# Reading a Nanobody Interface One Substitution at a Time

Picture a glutamine on a helix of the target, its polar side chain surrounded by greasy neighbors. Several parts of the binder meet at this one residue. What should a binder place around it?

The target is an EthD domain-containing protein from Actinomycetota, and the binder is a nanobody, a single antibody domain that grips with three loops, CDR1, CDR2 and CDR3. Everything here, structures and outcomes alike, was computed by a structure prediction model, not measured at the bench.

Target sequence: MFKAVVLWERAPDADWYARHTELCKQVPGVTFRAGRILGSPAGKPDREQYAEFEFADRESFDRGMSSMEMGAAVEDGQTQGIPFHVYFVEVA

Starting nanobody sequence: DVQLVESGGGLVQPGGSLRLSCAASESFFKLWSMAWYRQGPGEQRELVAVIRSNGRTDYADSVKGRFTISRDNAKNMVYLLMSNLRPEDTAVYYCNRLNSTPWGQGTQVTVSS

Structure prediction before any mutation:
């Protein structure tokens, strides 16, 4: 199982994020999930929104991450002016 | 972690030209809109130029017609060609993904006679 995990430094506007999520769900082979970060034992978290793009195998991950739909989702996310950070994960 | 390394700055006379380079070491570089920013002495960092993943470009009014942003996706490179430089272009120049953190050390451009 492979994922692109997205952590936003601040939570985007909820209505905008709902529309953004529709682009994310169009990525071929993806199971997309998102949620607000509720907190941290260390105090106020420096990340406020979580998202993940899940793929069943390496082939579907490479195809999804190379798709036009992923490009559109990334471009849409970059228009918000809120930094987000992406991690590529192989799940054991 | 993405590492972005700026280079190509220096001292140049007014009216001169410089080409800045930005090397990225990340997978899927072609997905990202990339940008150049600058910060002059005592000023806030300002957006200078954007190149989108589809190749579209946008410029701050202060540099339009003088600066050209470009990218080489095969080499994970972004460039800023600066022409007809003016003293007010003096700044540290930074490359980054559009609207992202953290910032690199940047490259100093000084325009002085």
């Amino acid at each position: 199982m492979f994922k692109a995990v997205v952590l936003w430094e601040r939570a985007p506007d909820a209505d905008w994020y709902a529309r953004h999520t529709e682009l994310c769900k169009q990525v071929p082979g993806v199971t997309f999930r998102a949620g607000r970060i509720l907190g941290s034992p260390a105090g106020k978290p420096d990340r406020e929104q979580y998202a993940e793009f899940e793929f069943a195998d390496r082939e579907s991950f490479d195809r999804g991450m190379s798709s036009m739909e992923m490009g559109a989702a990334v471009e849409d996310g970059q228009t918000q002016g809120i930094p987000f950070h992406v991690y590529f994960v192989e799940v054991a | 972690d993405v590492q972005l390394v700026e280079s190509g700055g220096g001292l140049v006379q007014p009216g001169g030209s410089l080409r800045l380079s930005c090397a990225a070491s990340e997978s899927f570089f072609k997905l990202w809109s990339m940008a150049w920013y600058r910060q002059g002495p005592g000023e806030q960092r300002e957006l200078v130029a954007v190149i989108r993943s589809n190749g579209r470009t946008d410029y701050a009014d202060s540099v339009k017609g003088r600066f050209t942003i470009s990218r080489d996706n095969a080499k994970n490179m972004v460039y800023l060609l600066m022409s007809n430089l003016r003293p007010e272009d003096t700044a540290v120049y930074y490359c980054n993904r559009l609207n992202s953190t953290p910032w690199g050390q940047g490259t100093q451009v000084t325009v002085s006679s």

Numbering runs sequentially along each chain. The glutamine is target Gln78. In the starting model, binder Trp32 packs against it, the backbone of binder Ser33 hydrogen-bonds to it, and the side chain of binder Asn99 hydrogen-bonds to its backbone. Nearby, binder Phe28 and Leu31 sit on a hydrophobic stretch of the target, while binder Thr101 reaches target Glu9.

Each variant is built on the best design so far, the incumbent, and replaces it only if it ranks better.

## 1. Trp32Tyr/Arg97Thr

Does the Trp32Tyr/Arg97Thr variant show enhanced affinity over the incumbent? No, predicted affinity is plainly diminished, and the incumbent stays. In CDR1, Trp32 packs on target Val74, Gln78, Phe84 and Val86; in CDR3, Arg97 only grazes Gln78, Phe84 and His85. Neither replacement is placed with confidence. Tyrosine brings a polar hydroxyl to a mostly greasy patch, which may be part of the cost.

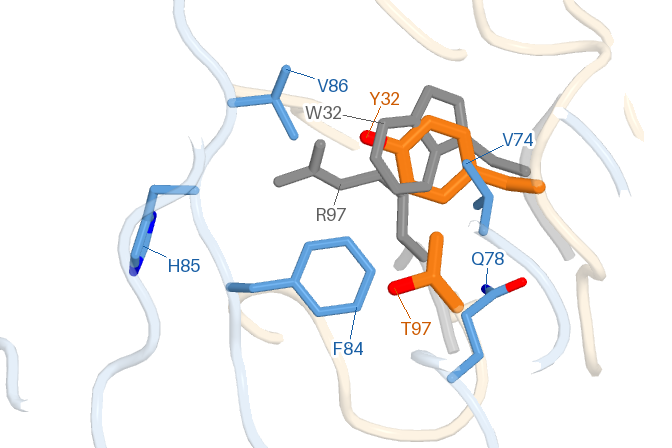
Close-up of Trp32Tyr/Arg97Thr, old side chains gray, new ones orange, and target residues Val74, Gln78, Phe84, His85 and Val86 blue. Only one of the repeated predictions is pictured each time, with dashes for its possible hydrogen bonds; the description keeps to bonds found in a majority of the models.

## 2. Ser27Ile/Trp32Tyr

Does Ser27Ile/Trp32Tyr disrupt the binder's association with the target? Yes, the modelled association is plainly disrupted, so the incumbent holds. Ser27, in CDR1, has only a light touch on target Phe88, and isoleucine turns that into real packing. Tyr32, however, keeps just Val74 of the four residues Trp32 covered. The gain at one position perhaps fails to repay the loss at the other.

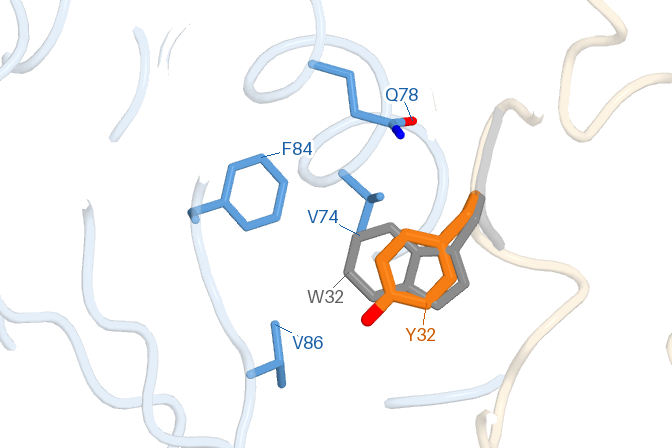
Close-up of Trp32Tyr beside target residues Val74, Gln78, Phe84 and Val86.

## 3. Leu31Phe/Arg97Ile

Should Leu31Phe/Arg97Ile be avoided? Yes, predicted binding drops by a large margin, and the incumbent is kept. Leu31, in CDR1, packs on target Met70, while Arg97 has its marginal contact near Gln78. The model settles on no reliable position for either new side chain. Phenylalanine is just as greasy as leucine but bulkier, so size may be the trouble; the pair cannot tell us how much Arg97Ile contributes.

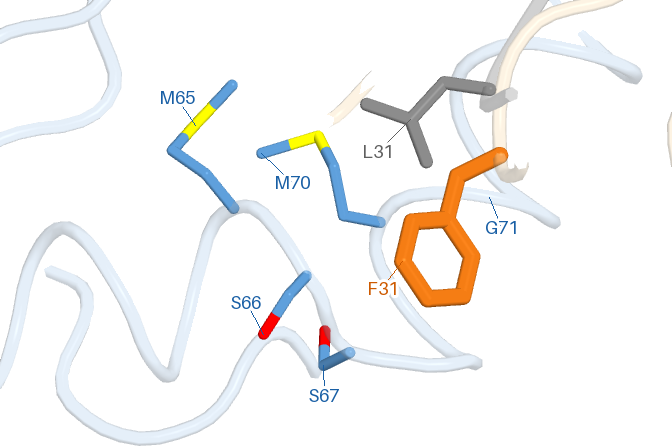
Close-up of Leu31Phe with target residues Met65, Ser66, Ser67, Met70 and Gly71.

## 4. Leu31Phe/Ser33Arg

Does Leu31Phe/Ser33Arg compromise binding relative to the incumbent? Yes, it is predicted to compromise it severely, and the incumbent carries on. The packing of Leu31 on target Met70 and the backbone hydrogen bond from Ser33 to Gln78 are both no longer modelled with confidence. Arginine is far larger than serine and charged, so it may be hard to fit at this position.

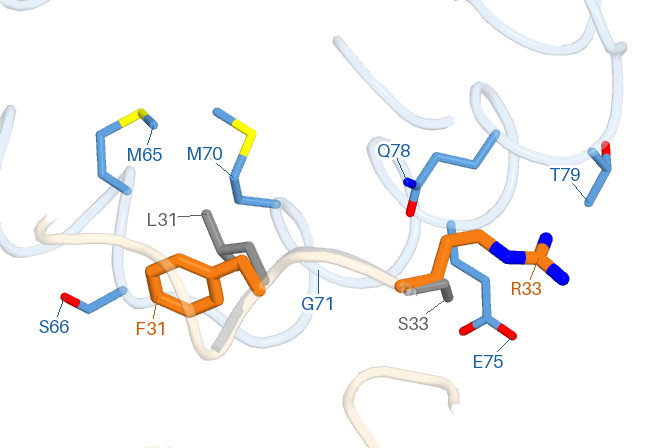
Close-up of Leu31Phe/Ser33Arg, laid onto the earlier design's pose, with target residues Met65, Met70, Glu75 and Gln78 among those drawn.

## 5. Ser33Leu/Ser100Leu

Can Ser33Leu/Ser100Leu be regarded as beneficial for engagement of the target? No, it is predicted to be plainly detrimental, and the incumbent remains. Ser33 offers its backbone to target Gln78; Ser100, in CDR3, lies at the margin near Pro83 and Phe84. Neither leucine is positioned confidently. The contacts alone don't show why two greasy additions beside a partly greasy surface should hurt.

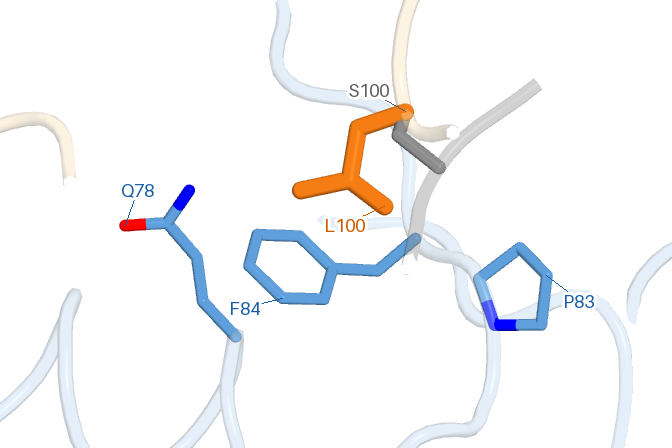
Close-up of Ser100Leu with target residues Gln78, Pro83 and Phe84.

## 6. Trp32Tyr/Thr101His

Does Trp32Tyr/Thr101His impair binding of this nanobody to the target? Yes, predicted binding is badly impaired, so nothing is carried forward. Thr101, in CDR3, hydrogen-bonds to target Glu9 and packs on Pro83. After the change, both that contact and the packing of residue 32 are uncertain. Histidine is much bulkier than threonine, which may spoil a small, two-part contact.

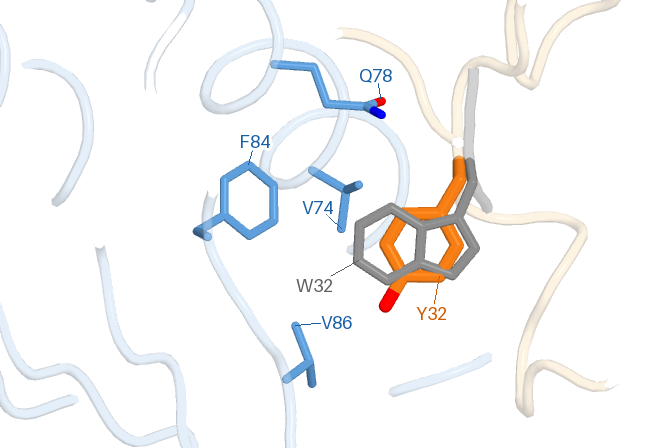
Close-up of Trp32Tyr with target residues Val74, Gln78, Phe84 and Val86.

## 7. Phe28Gly/Leu31Ala

Does the Phe28Gly/Leu31Ala variant show enhanced affinity over the incumbent? No, predicted affinity is greatly diminished, and the incumbent stands. Phe28, in CDR1, packs on target Phe61, Met65 and Phe88, and Leu31 on Met70. Glycine has no side chain and alanine only a methyl group. The likely reason is simple: two greasy contacts have been cut away together.

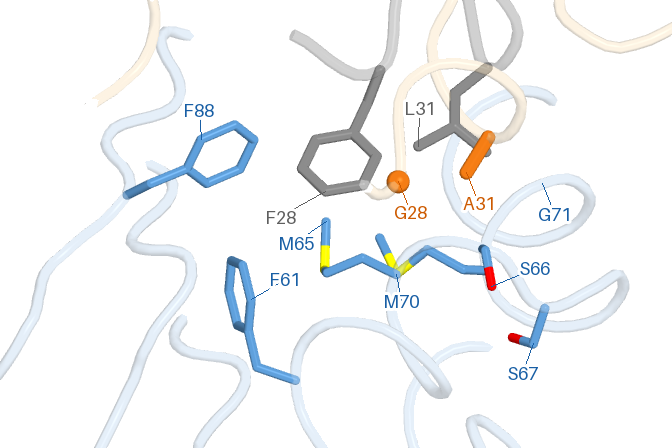
Close-up of Phe28Gly/Leu31Ala with target residues Phe61, Met65, Met70 and Phe88 among those drawn.

## 8. Ser33Thr/Leu98Ile

Does Ser33Thr/Leu98Ile disrupt the binder's association with the target? Yes, the computed association is heavily disrupted, and the incumbent survives. Both positions meet target Gln78, Ser33 through its backbone and Leu98, in CDR3, by packing. Neither contact is confidently modelled afterwards. These are modest chemical changes, and the contacts do not explain so large a fall.

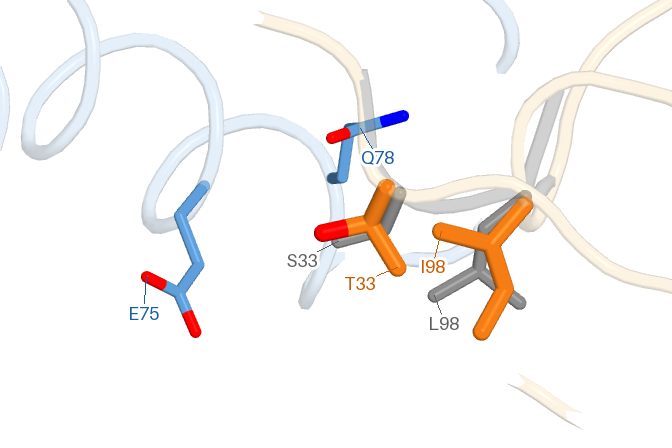
Close-up of Ser33Thr/Leu98Ile with target residues Glu75 and Gln78.

## 9. Phe28Asn/Thr101Ser

Should Phe28Asn/Thr101Ser be avoided? Yes, expected binding drops sharply, and the incumbent is retained. Phe28 packs among target Phe61, Met65 and Phe88, whereas Thr101 holds Glu9 and Pro83. The model is unsure of both replacements. Asparagine is polar and a poor match for a greasy pocket, a plausible cause, though serine's loss of a methyl group may matter too.

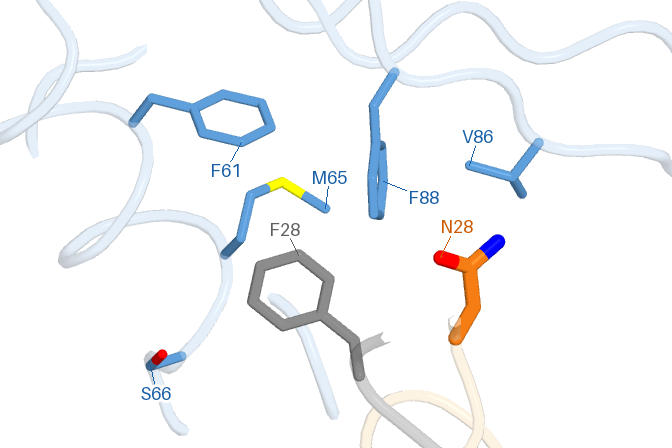
Close-up of Phe28Asn with target residues Phe61, Met65, Ser66, Val86 and Phe88.

## 10. Asn99Asp/Thr101Leu

Does Asn99Asp/Thr101Leu compromise binding relative to the incumbent? Yes, the prediction is a large loss, and the incumbent is unchanged. The side chain of Asn99, in CDR3, hydrogen-bonds to the backbone of target Gln78 and packs on Gly81; Thr101 hydrogen-bonds to Glu9. Neither contact is reliably kept. Leucine cannot form a side-chain hydrogen bond, and aspartate adds a negative charge, so both changes could plausibly hurt.

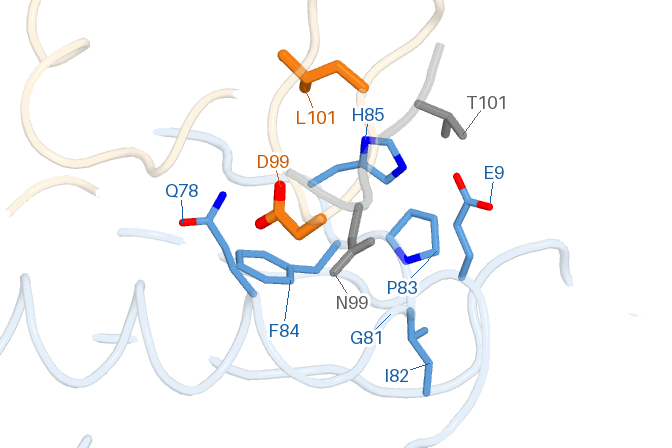
Close-up of Asn99Asp/Thr101Leu, laid onto the earlier design's pose, with target residues Glu9, Gln78, Gly81 and Pro83 among those drawn.

## 11. Arg97Gln/Ser100Gly

Can Arg97Gln/Ser100Gly be regarded as beneficial for engagement of the target? No, it is predicted to be plainly detrimental, and the incumbent continues. Both residues start with only slight contact, Arg97 near target Gln78, Phe84 and His85, Ser100 near Pro83 and Phe84. Their replacements have no dependable placement. With so little contact to lose, the interface offers no clear explanation.

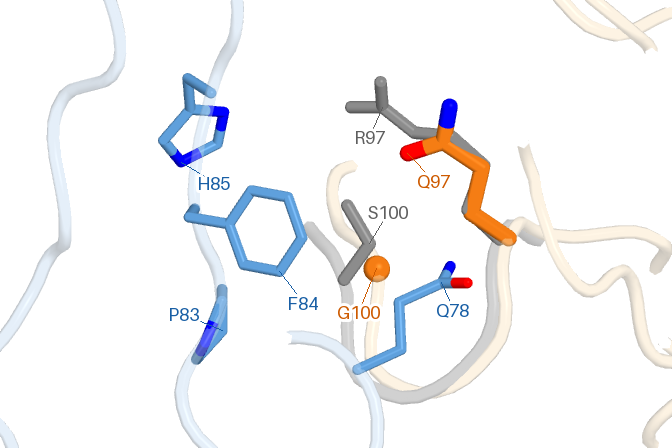
Close-up of Arg97Gln/Ser100Gly with target residues Gln78, Pro83, Phe84 and His85.

## 12. Phe28Trp/Leu98Pro

Does Phe28Trp/Leu98Pro impair binding of this nanobody to the target? Yes, predicted binding is strongly impaired, and the incumbent stays put. Phe28 fills the space by target Phe61, Met65 and Phe88, and Leu98 packs on Gln78. Neither is confidently replaced. Tryptophan remains aromatic but is larger, while proline stiffens the backbone; either could be responsible.

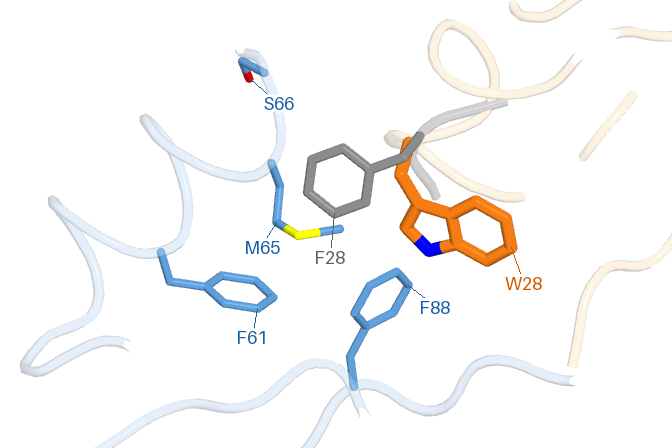
Close-up of Phe28Trp with target residues Phe61, Met65, Ser66 and Phe88.

## 13. Phe28Tyr/Trp32Phe

Does the Phe28Tyr/Trp32Phe variant show enhanced affinity over the incumbent? Yes, predicted affinity is plainly enhanced, and this variant becomes the new incumbent. Tyr28 keeps the packing on target Phe61, Met65 and Phe88 and adds a hydrogen bond to Asp62. Phe32 still packs on Val74 and Val86, though it gives up Gln78 and Phe84. The added hydrogen bond may outweigh that lost contact, but the two substitutions were not tested separately.

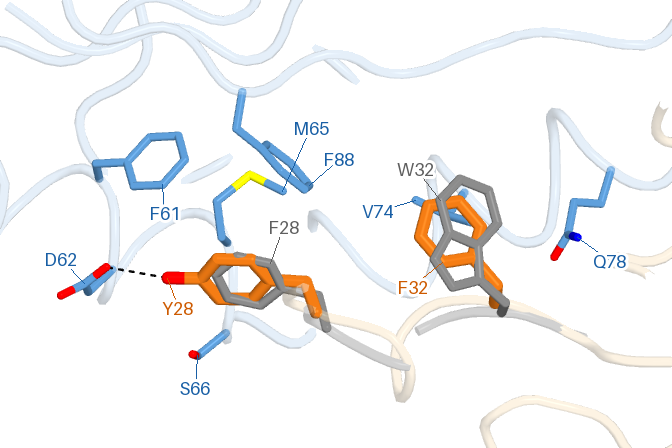
Close-up of Phe28Tyr/Trp32Phe with target residues Phe61, Asp62, Met65, Val74, Gln78 and Phe88 among those drawn.

## 14. Ser27Asp/Phe32Thr

Does Ser27Asp/Phe32Thr disrupt the binder's association with the target? Yes, the modelled association is severely disrupted, and the new incumbent is kept. In it, Ser27 packs on target Phe88 and Phe32 on Val74 and Val86. Neither new residue is placed reliably. Threonine is small and partly polar, and aspartate is charged, so both probably suit these greasy neighbors poorly.

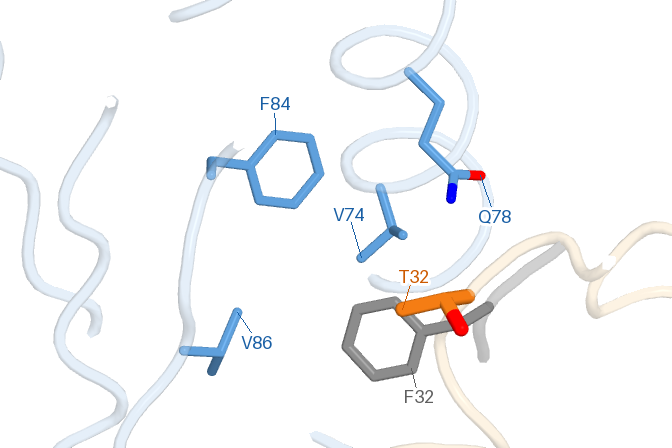
Close-up of Phe32Thr with target residues Val74, Gln78, Phe84 and Val86.

## 15. Ser33Gly/Arg97Asp

Should Ser33Gly/Arg97Asp be avoided? Yes, predicted binding falls a long way, and the incumbent is not replaced. Ser33 uses its backbone to reach target Gln78, and Arg97 skims Gln78, Phe84 and Val86. Both contacts become uncertain. Glycine still has a backbone but makes it more flexible, and aspartate reverses the charge at 97; which matters more is unresolved.

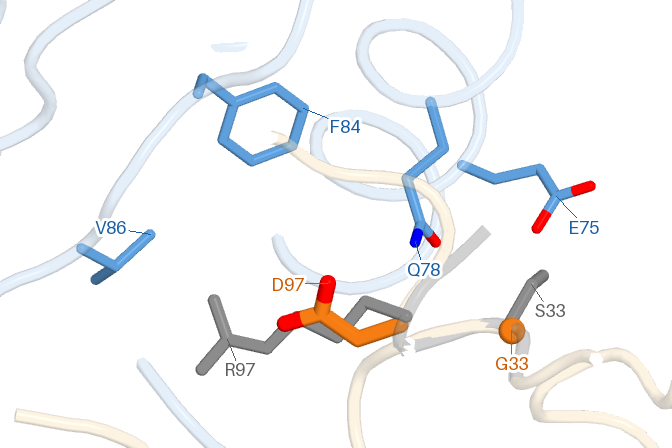
Close-up of Ser33Gly/Arg97Asp, laid onto the earlier design's pose, with target residues Glu75, Gln78, Phe84 and Val86.

## 16. Ser33Leu/Ser100Lys

Does Ser33Leu/Ser100Lys compromise binding relative to the incumbent? Yes, it is predicted to do so heavily, and the incumbent persists. The backbone hydrogen bond at 33 to target Gln78 is no longer confidently seen, nor is the faint contact of residue 100 with Pro83 and Phe84. Lysine's charge beside those two nonpolar residues may be unwelcome, but leucine's share remains unknown.

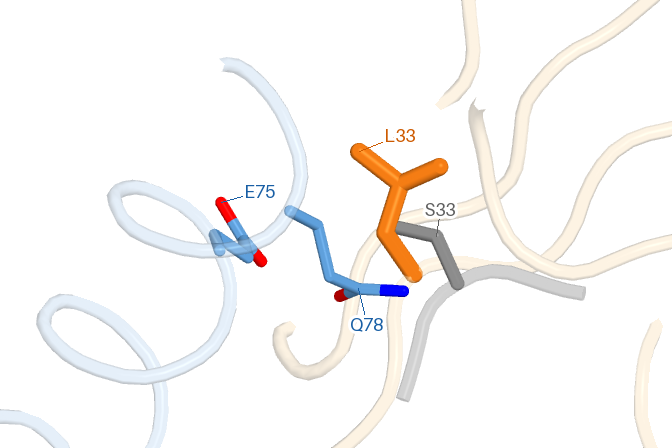
Close-up of Ser33Leu with target residues Glu75 and Gln78.

## 17. Phe32Lys/Arg52Asn

Can Phe32Lys/Arg52Asn be regarded as beneficial for engagement of the target? No, it is predicted to be highly detrimental, and the incumbent endures. Phe32 packs on target Val74 and Val86; Arg52, in CDR2, forms a salt bridge with Glu75. Lysine puts a charge where a greasy ring was, and asparagine has no charge to offer Glu75. Both probably contribute.

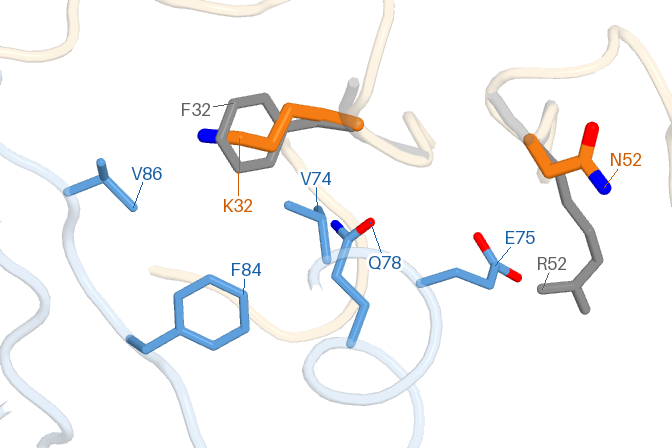
Close-up of Phe32Lys/Arg52Asn, laid onto the earlier design's pose, with target residues Val74, Glu75, Gln78, Phe84 and Val86.

## 18. Tyr28Phe/Asn99Gly

Does Tyr28Phe/Asn99Gly impair binding of this nanobody to the target? Yes, computed binding is greatly impaired, leaving the incumbent in place. Tyr28 packs on target Phe61, Met65 and Phe88 and hydrogen-bonds to Asp62; Asn99 bonds to the backbone of Gln78. Phenylalanine lacks the hydroxyl, and glycine lacks any side chain, so both hydrogen bonds are presumably forfeited at once.

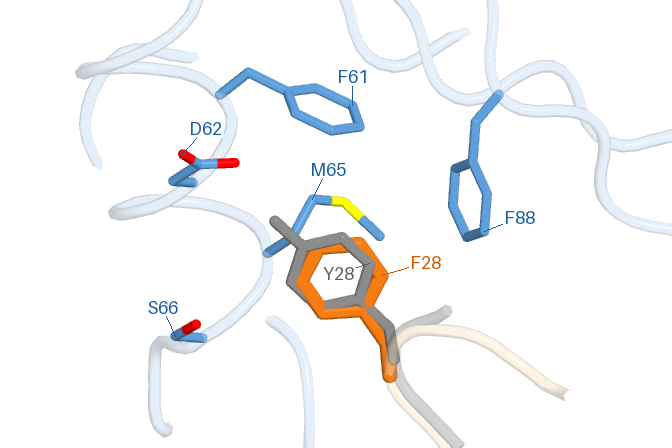
Close-up of Tyr28Phe with target residues Phe61, Asp62, Met65, Ser66 and Phe88.

## 19. Ser33Ile/Asn54Ser

Does the Ser33Ile/Asn54Ser variant show enhanced affinity over the incumbent? Yes, predicted affinity is plainly enhanced, and this variant takes over as incumbent. Ile33 keeps the backbone hydrogen bond to target Gln78 and now packs on Glu75 and Gln78 as well. Residue 54, in CDR2, has no steady target contact before or after. The extra packing is a reasonable explanation, but Asn54Ser cannot be ruled out as a contributor.

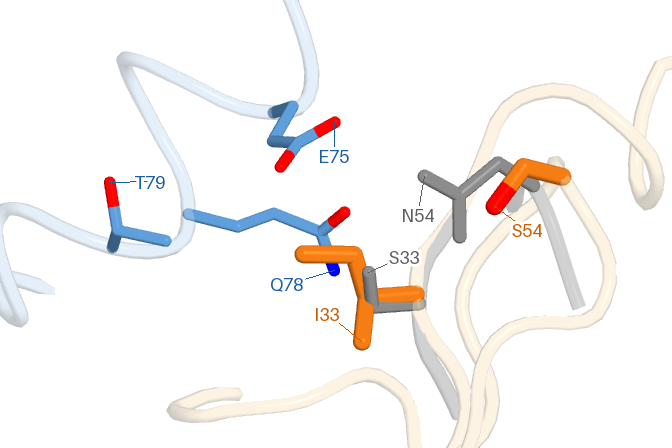
Close-up of Ser33Ile/Asn54Ser with target residues Glu75, Gln78 and Thr79.

## What this target wants from a binder

The overall best design is the one carrying Phe28Tyr, Trp32Phe, Ser33Ile and Asn54Ser. It is predicted to bind far better than the start, with moderate confidence in its interface.

Final nanobody sequence: DVQLVESGGGLVQPGGSLRLSCAASESYFKLFIMAWYRQGPGEQRELVAVIRSSGRTDYADSVKGRFTISRDNAKNMVYLLMSNLRPEDTAVYYCNRLNSTPWGQGTQVTVSS

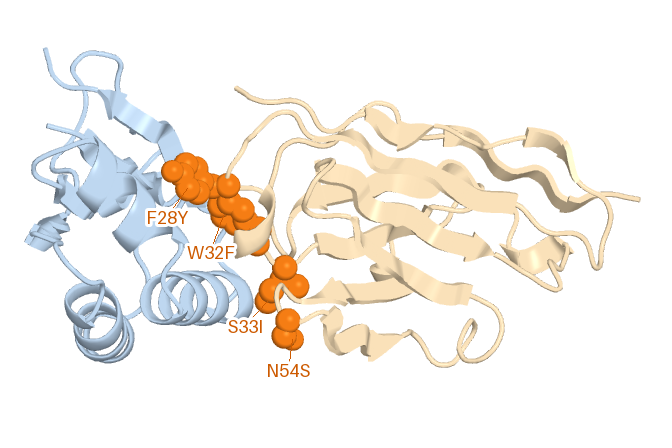
The whole final complex, target pale blue and binder pale orange, with side chains that differ from the start shown as orange spheres.

So what do the predictions favor? CDR1 carries much of the interface. At 28, they favor tyrosine, an aromatic ring for target Phe61, Met65 and Phe88 with a hydroxyl for Asp62; glycine, asparagine and tryptophan all appear in losing pairs. At 31, keep leucine against Met65 and Met70, since phenylalanine and alanine fare badly in company. At 32, phenylalanine looks best near Val74, Gln78 and Val86, while tyrosine, threonine and lysine sit in weaker variants.

Position 33 asks for care. Isoleucine appears in the best design, yet leucine loses in both of its pairings, so greasiness alone is not a sufficient rule.

Elsewhere, the model favors keeping Arg52 for Glu75, Asn99 for the backbone of Gln78, and Thr101 for Glu9 and Pro83. Every variant that changes one of these falls far behind, though always alongside a second substitution. Changes at 97, 98 and 100 also accompany losses, without a clear cause in the contacts. The overall advice is to match greasy side chains to the greasy patch, keep the polar contacts at its edges, and avoid placing charge or excess bulk in CDR1 where it meets the helix.